# A minibinder against a bacterial nucleotidyltransferase domain-containing protein

Target sequence: MTQKLQLEKVNTIIAEVIRWASYCNNISAIALVGSWARGTARTDSDIDLMFLTPDPSYFKSDRAWIDEIDWKSFGCDVVAWEDKDYGLVWSCHIYLTDETEIEFSFGHFSWASVNPIDAGTLSVVSNGCRILYDPEGLLSQLLKYI

Starting binder: QRRRRPSAASRRRARRLARRIRELQREIREAGRRSGPRDWFAMAYLAGSSEKQLAALSEEQLRIFLANAEAFLRVLEEELQ

The binder's helix 2 lies across a largely nonpolar patch of the target that includes Val89, Trp111 and Val124, bordered by polar residues such as Asp118 and Ser123. Helix 4 runs beside the target's Tyr86 and Leu88. Every structure here is a model, so every effect on binding is a prediction rather than a measurement.

## The middle of helix 2

We begin with A44Q, which is predicted to strengthen binding. The binder's Ala44 touches the target's Val124 and hydrogen-bonds through its backbone to Ser123. Glutamine keeps this and adds hydrogen bonds to Ser123 and Asn127, so its long, polar side chain appears well matched to this rim. The edit joins the running best.

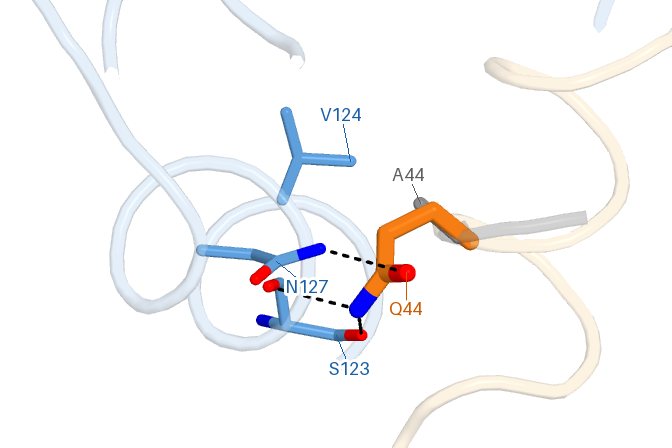
A44Q beside the target's Ser123, Val124 and Asn127, with the old side chain gray, the new one orange and target residues blue. These views use one predicted model apiece and draw its polar contacts as dashes; the description keeps to bonds found in a majority of the models.

Next door, Y45W is predicted to weaken binding sharply. The binder's Tyr45 sits among the target's Leu88, Val89, Trp111, Gly120, Thr121 and Val124, and hydrogen-bonds to Trp111 and Asp118. Tryptophan keeps most of the nonpolar contact but loses Thr121 and the hydrogen bonds, suggesting that the tyrosine hydroxyl matters. We keep tyrosine.

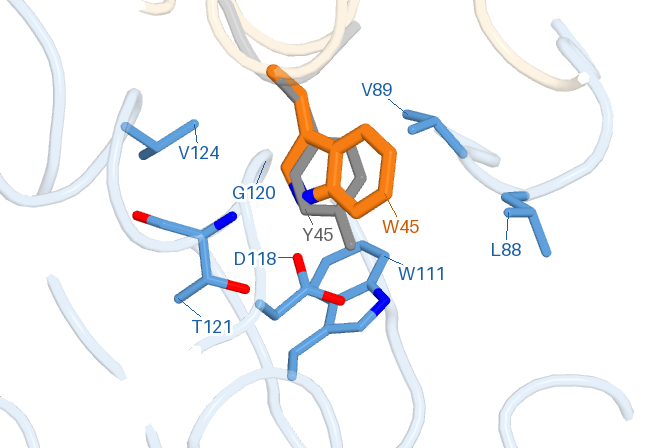
Y45W among target residues including Trp111, Asp118 and Thr121.

With Y45S, the predicted effect is strongly negative. Serine has a hydroxyl, but it only grazes the target's Gly120 and Val124, and the binder's Phe41, Leu46 and Asn68 lose contacts too. The ring probably both fills the pocket and carries the hydroxyl to its partners.

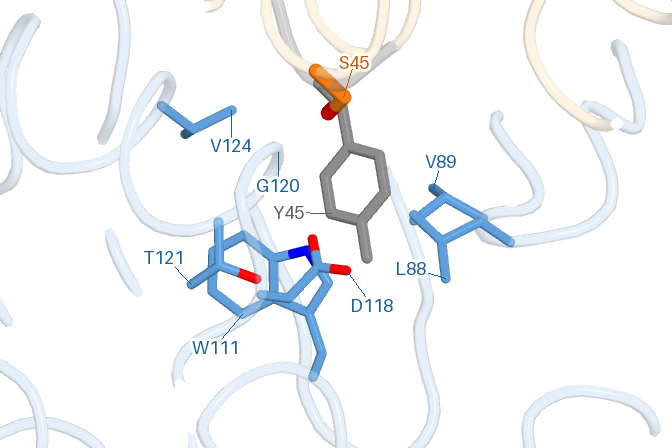
Y45S with target residues including Gly120 and Val124.

## Helix 4 and the connecting loops

I64A, in helix 4, outperforms the running best in silico and is carried forward. Neither isoleucine nor alanine makes steady contact with the target here. Elsewhere, the binder's Asp39 comes near the target's Glu103, which has the same charge, so the contacts do not explain the gain.

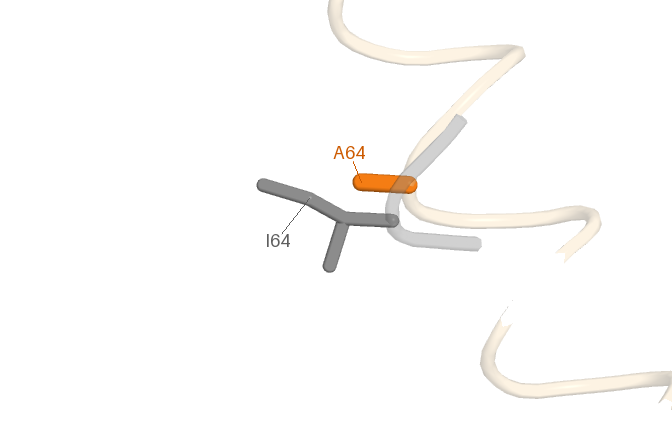
I64A, with no target residue close enough to be drawn.

In the loop after helix 2, S49V is predicted to diminish binding. The binder's Ser49 hydrogen-bonds through its backbone to the target's Ser123, whereas valine touches Ala119 instead. A branched side chain may nudge the loop out of position. Serine stays.

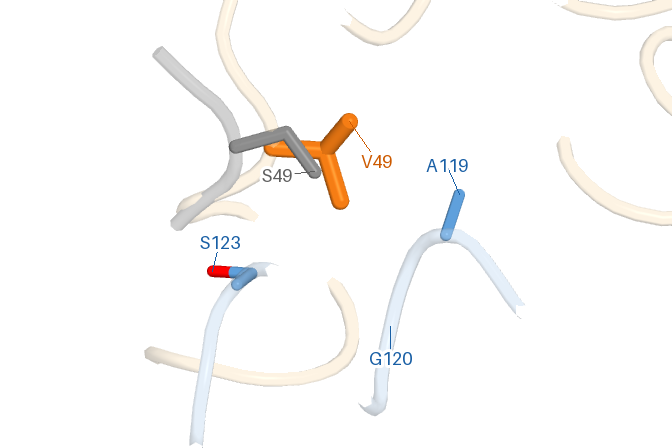
S49V near the target's Ala119, Gly120 and Ser123.

The next trial combines D39R, Q44M and L57Q, and it underperforms in silico. On the binder, Arg39 keeps its hold on the target's Tyr86 and removes the like-charge pairing with Glu103, while Gln57 still touches Ala119. Met44 covers the same rim as glutamine but gives up the side-chain hydrogen bonding, and Ser49 loses its backbone bond to the target's Ser123. Those losses are a plausible cause, though we cannot separate the edits.

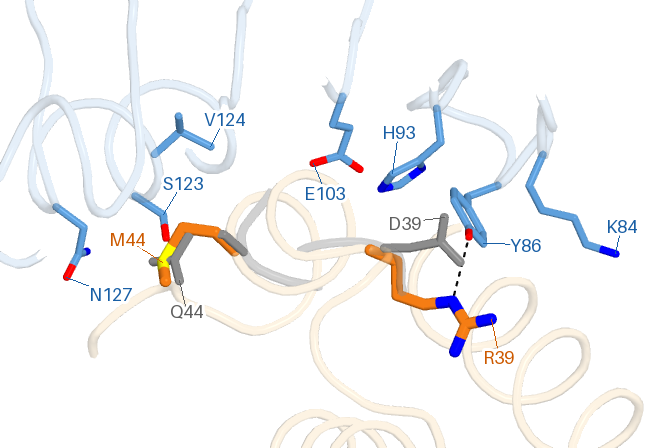
Q44M and D39R with target residues including Tyr86, Glu103, Ser123 and Asn127.

## The aromatic contacts and their neighbours

Y45W returns, now on the design carrying Ala64, and is predicted to destabilize the complex greatly. Once more the hydrogen bonds to the target's Trp111 and Asp118 disappear, as does the contact between the binder's Leu46 and the target's Val89. A larger ring seems no substitute for the hydroxyl.

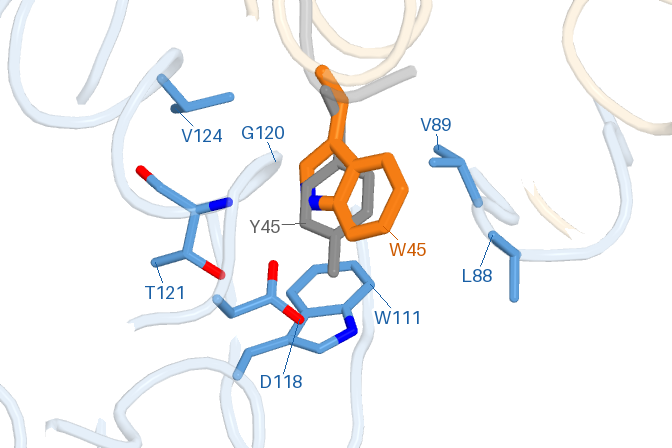
Y45W with target residues including Val89, Trp111 and Asp118.

F72H, in helix 4, underperforms by a wide margin in silico. Histidine still rests against the target's Tyr86, as phenylalanine does. But the binder's Tyr45 loses its hydrogen bond to the target's Trp111, and Phe41 and Leu46 slip from the target's Val33 and Val89, respectively. The smaller, more polar ring may support helix 2 less well.

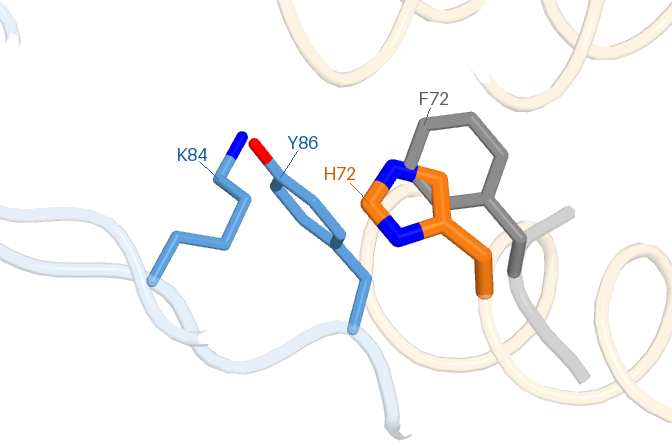
F72H beside the target's Lys84 and Tyr86.

Together, A42L, L57I and F65A have a strongly negative predicted effect. In the running best, Ala42 touches the target's Tyr86, while Leu57 and Phe65 meet the target's Ala119. The variant cannot be placed reliably on the target, so we have no new contacts to read and cannot single out an edit.

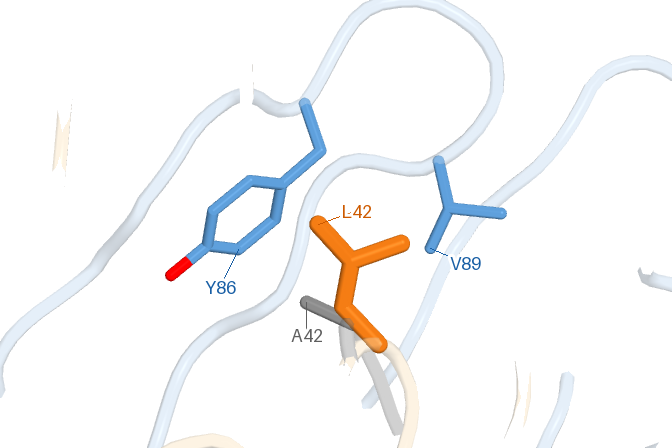
A42L near the target's Tyr86 and Val89.

Back at the rim, Q44N is predicted to weaken binding. Asparagine offers the same amide on a shorter stalk. It hydrogen-bonds to the target's Asn127 and keeps the backbone bond to Ser123, but loses glutamine's other interactions with that serine. Reach appears to matter as well as polarity, and glutamine remains.

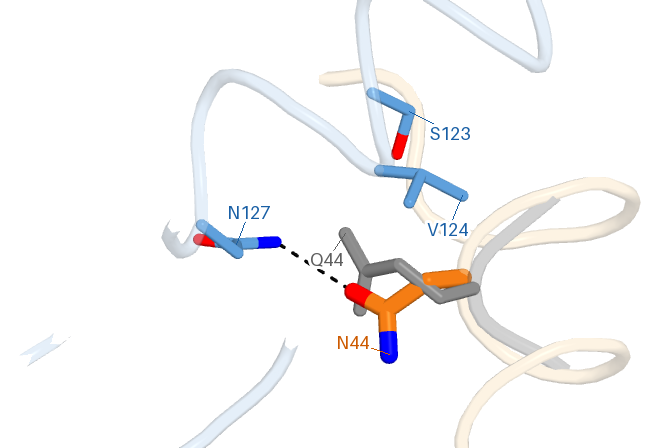
Q44N beside the target's Ser123, Val124 and Asn127.

The combination of D39L, A42L and Y45H is predicted to diminish binding severely. It replaces the binder's Asp39 and Ala42, both against the target's Tyr86, along with the tyrosine that bonds to the target's Trp111 and Asp118. No dependable binding arrangement emerges. Losing Tyr45 could be enough, given the earlier trials, but the other edits may contribute.

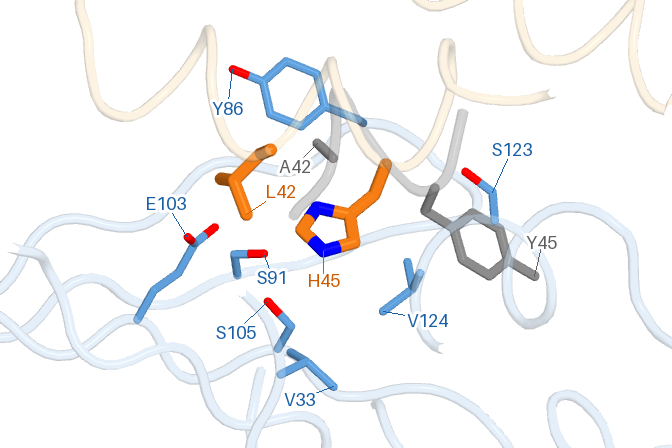
Y45H and A42L, with the variant laid onto the earlier design's pose, near target residues including Tyr86, Glu103 and Val124.

## The start of helix 2 and the face of helix 4

W40P, Q61S and N68S together are predicted to boost binding, and all three enter the running best. The binder's Trp40 lies against the target's Val33, Gly34, Asp48 and Val124; proline, often comfortable at the start of a helix, touches Glu103 instead. Ser61 gives up glutamine's contact with the target's Pro116.

Meanwhile, Ser68 keeps asparagine's contact with the target's Leu88 and adds hydrogen bonds to the backbone of Tyr86 and Leu88. The binder's Ala64 and Phe65 now reach that leucine too, although Phe65 leaves the target's Ala119 and Ser49 loses its bond to the target's Ser123. Helix 4 may be settling closer to this loop, but no single edit can take the credit.

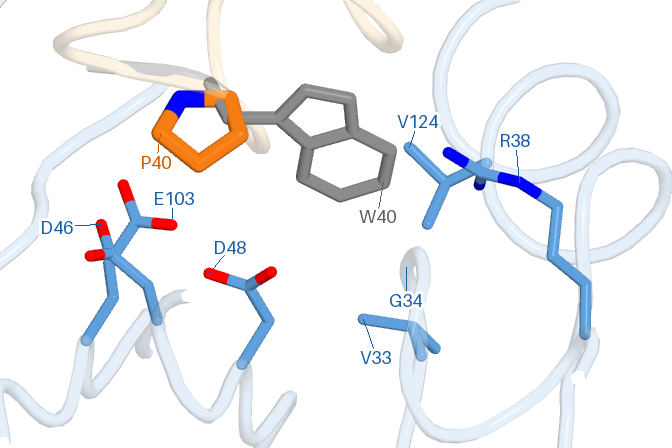
W40P with target residues including Val33, Gly34, Asp48, Glu103 and Val124.

For A42E, Y45R and E79I, the predicted effect is heavily negative. These edits put charges where the binder's Ala42 and Tyr45 meet largely nonpolar surface, and remove the salt bridge from its Glu79 to the target's Lys84. Any of that could hurt, but the modelled placement is too uncertain to tell.

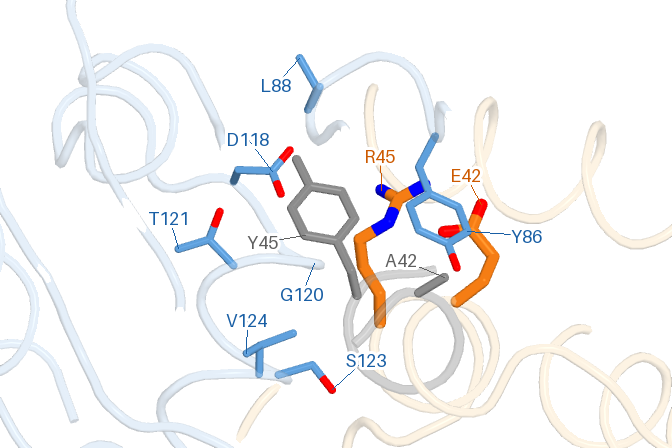
Y45R and A42E near target residues including Tyr86, Leu88 and Asp118.

## Beside the target's Ala119 and Tyr86

L57V, in the loop before helix 4, is predicted to destabilize the complex substantially. Valine touches the target's Ala119 just as leucine does, so the local contact explains little. Farther away, the binder's Phe41 loses the target's Trp111, its Pro40 loses Glu103, and its Asp39 trades a hydrogen bond to His93 for a salt bridge with Lys84. Leucine may help hold the binder in register, and it stays.

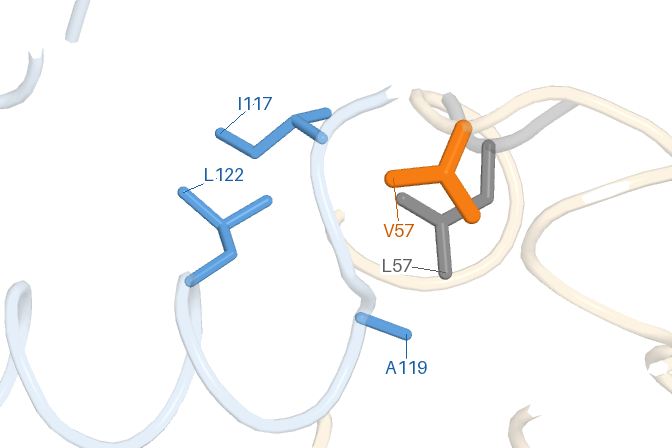
L57V, with the old binder laid onto the new pose, near the target's Ile117, Ala119 and Leu122.

A42F greatly underperforms the running best in silico. Where alanine touches only the target's Tyr86, phenylalanine also reaches Val89 and Ser91. Yet the binder's Phe41 loses its backbone hydrogen bond to the target's Glu103, and neighbouring Asp39 and Pro40 lose contacts. The ring probably wedges this end of helix 2 away.

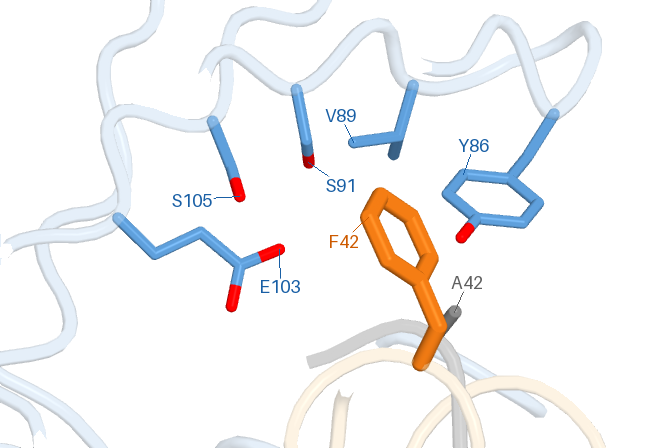
A42F among target residues including Tyr86, Val89, Ser91 and Glu103.

A42Y is predicted to weaken binding, though less severely. Tyrosine lies against the target's Lys84 and Tyr86, and the binder shifts on the site. Its Arg38 loses a salt bridge with the target's Glu82, and its Asp39 lets go of Tyr86. Both rings seem too bulky for this spot, so alanine is retained.

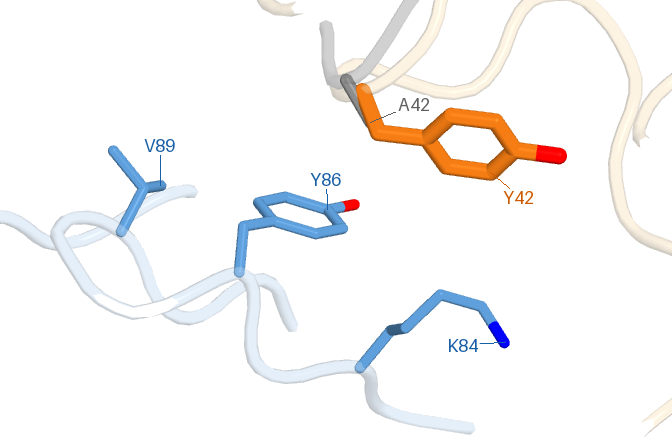
A42Y beside the target's Lys84, Tyr86 and Val89.

## What this target wants

The best design overall carries W40P, A44Q, Q61S, I64A and N68S. It far outperforms the starting binder in silico, with a confidently modelled interface.

Final binder: QRRRRPSAASRRRARRLARRIRELQREIREAGRRSGPRDPFAMQYLAGSSEKQLAALSEESLRAFLASAEAFLRVLEEELQ

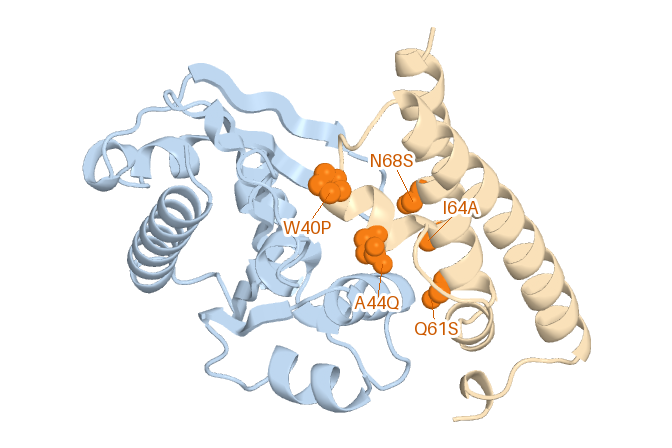
The final complex, with the target pale blue, the binder pale orange and side chains that differ from the start shown as orange spheres.

The predictions favor an interface centred on the binder's helix 2. Position 45 wants tyrosine, with a ring to fill the pocket and a hydroxyl to reach the target's Trp111 and Asp118. Position 44 does best with glutamine, long and polar enough to engage the target's Ser123 and Asn127. The binder's Phe41, never varied, covers the nonpolar patch around the target's Met50, Val89 and Trp111.

Around that core, the predictions favor a small alanine at binder position 42 and phenylalanine at 72, both against the target's Tyr86, with leucine at 57 and serine at 49. Alanine is preferred to isoleucine at 64, for unclear reasons. Pro40, Ser61 and Ser68 are supported only as a set.

The changes to avoid are tryptophan or serine at 45, a shorter side chain at 44, aromatic bulk at 42, valine at 49 or 57, and histidine at 72. In these models, an edit can keep or even extend its own contacts and still cost the binder its fit elsewhere.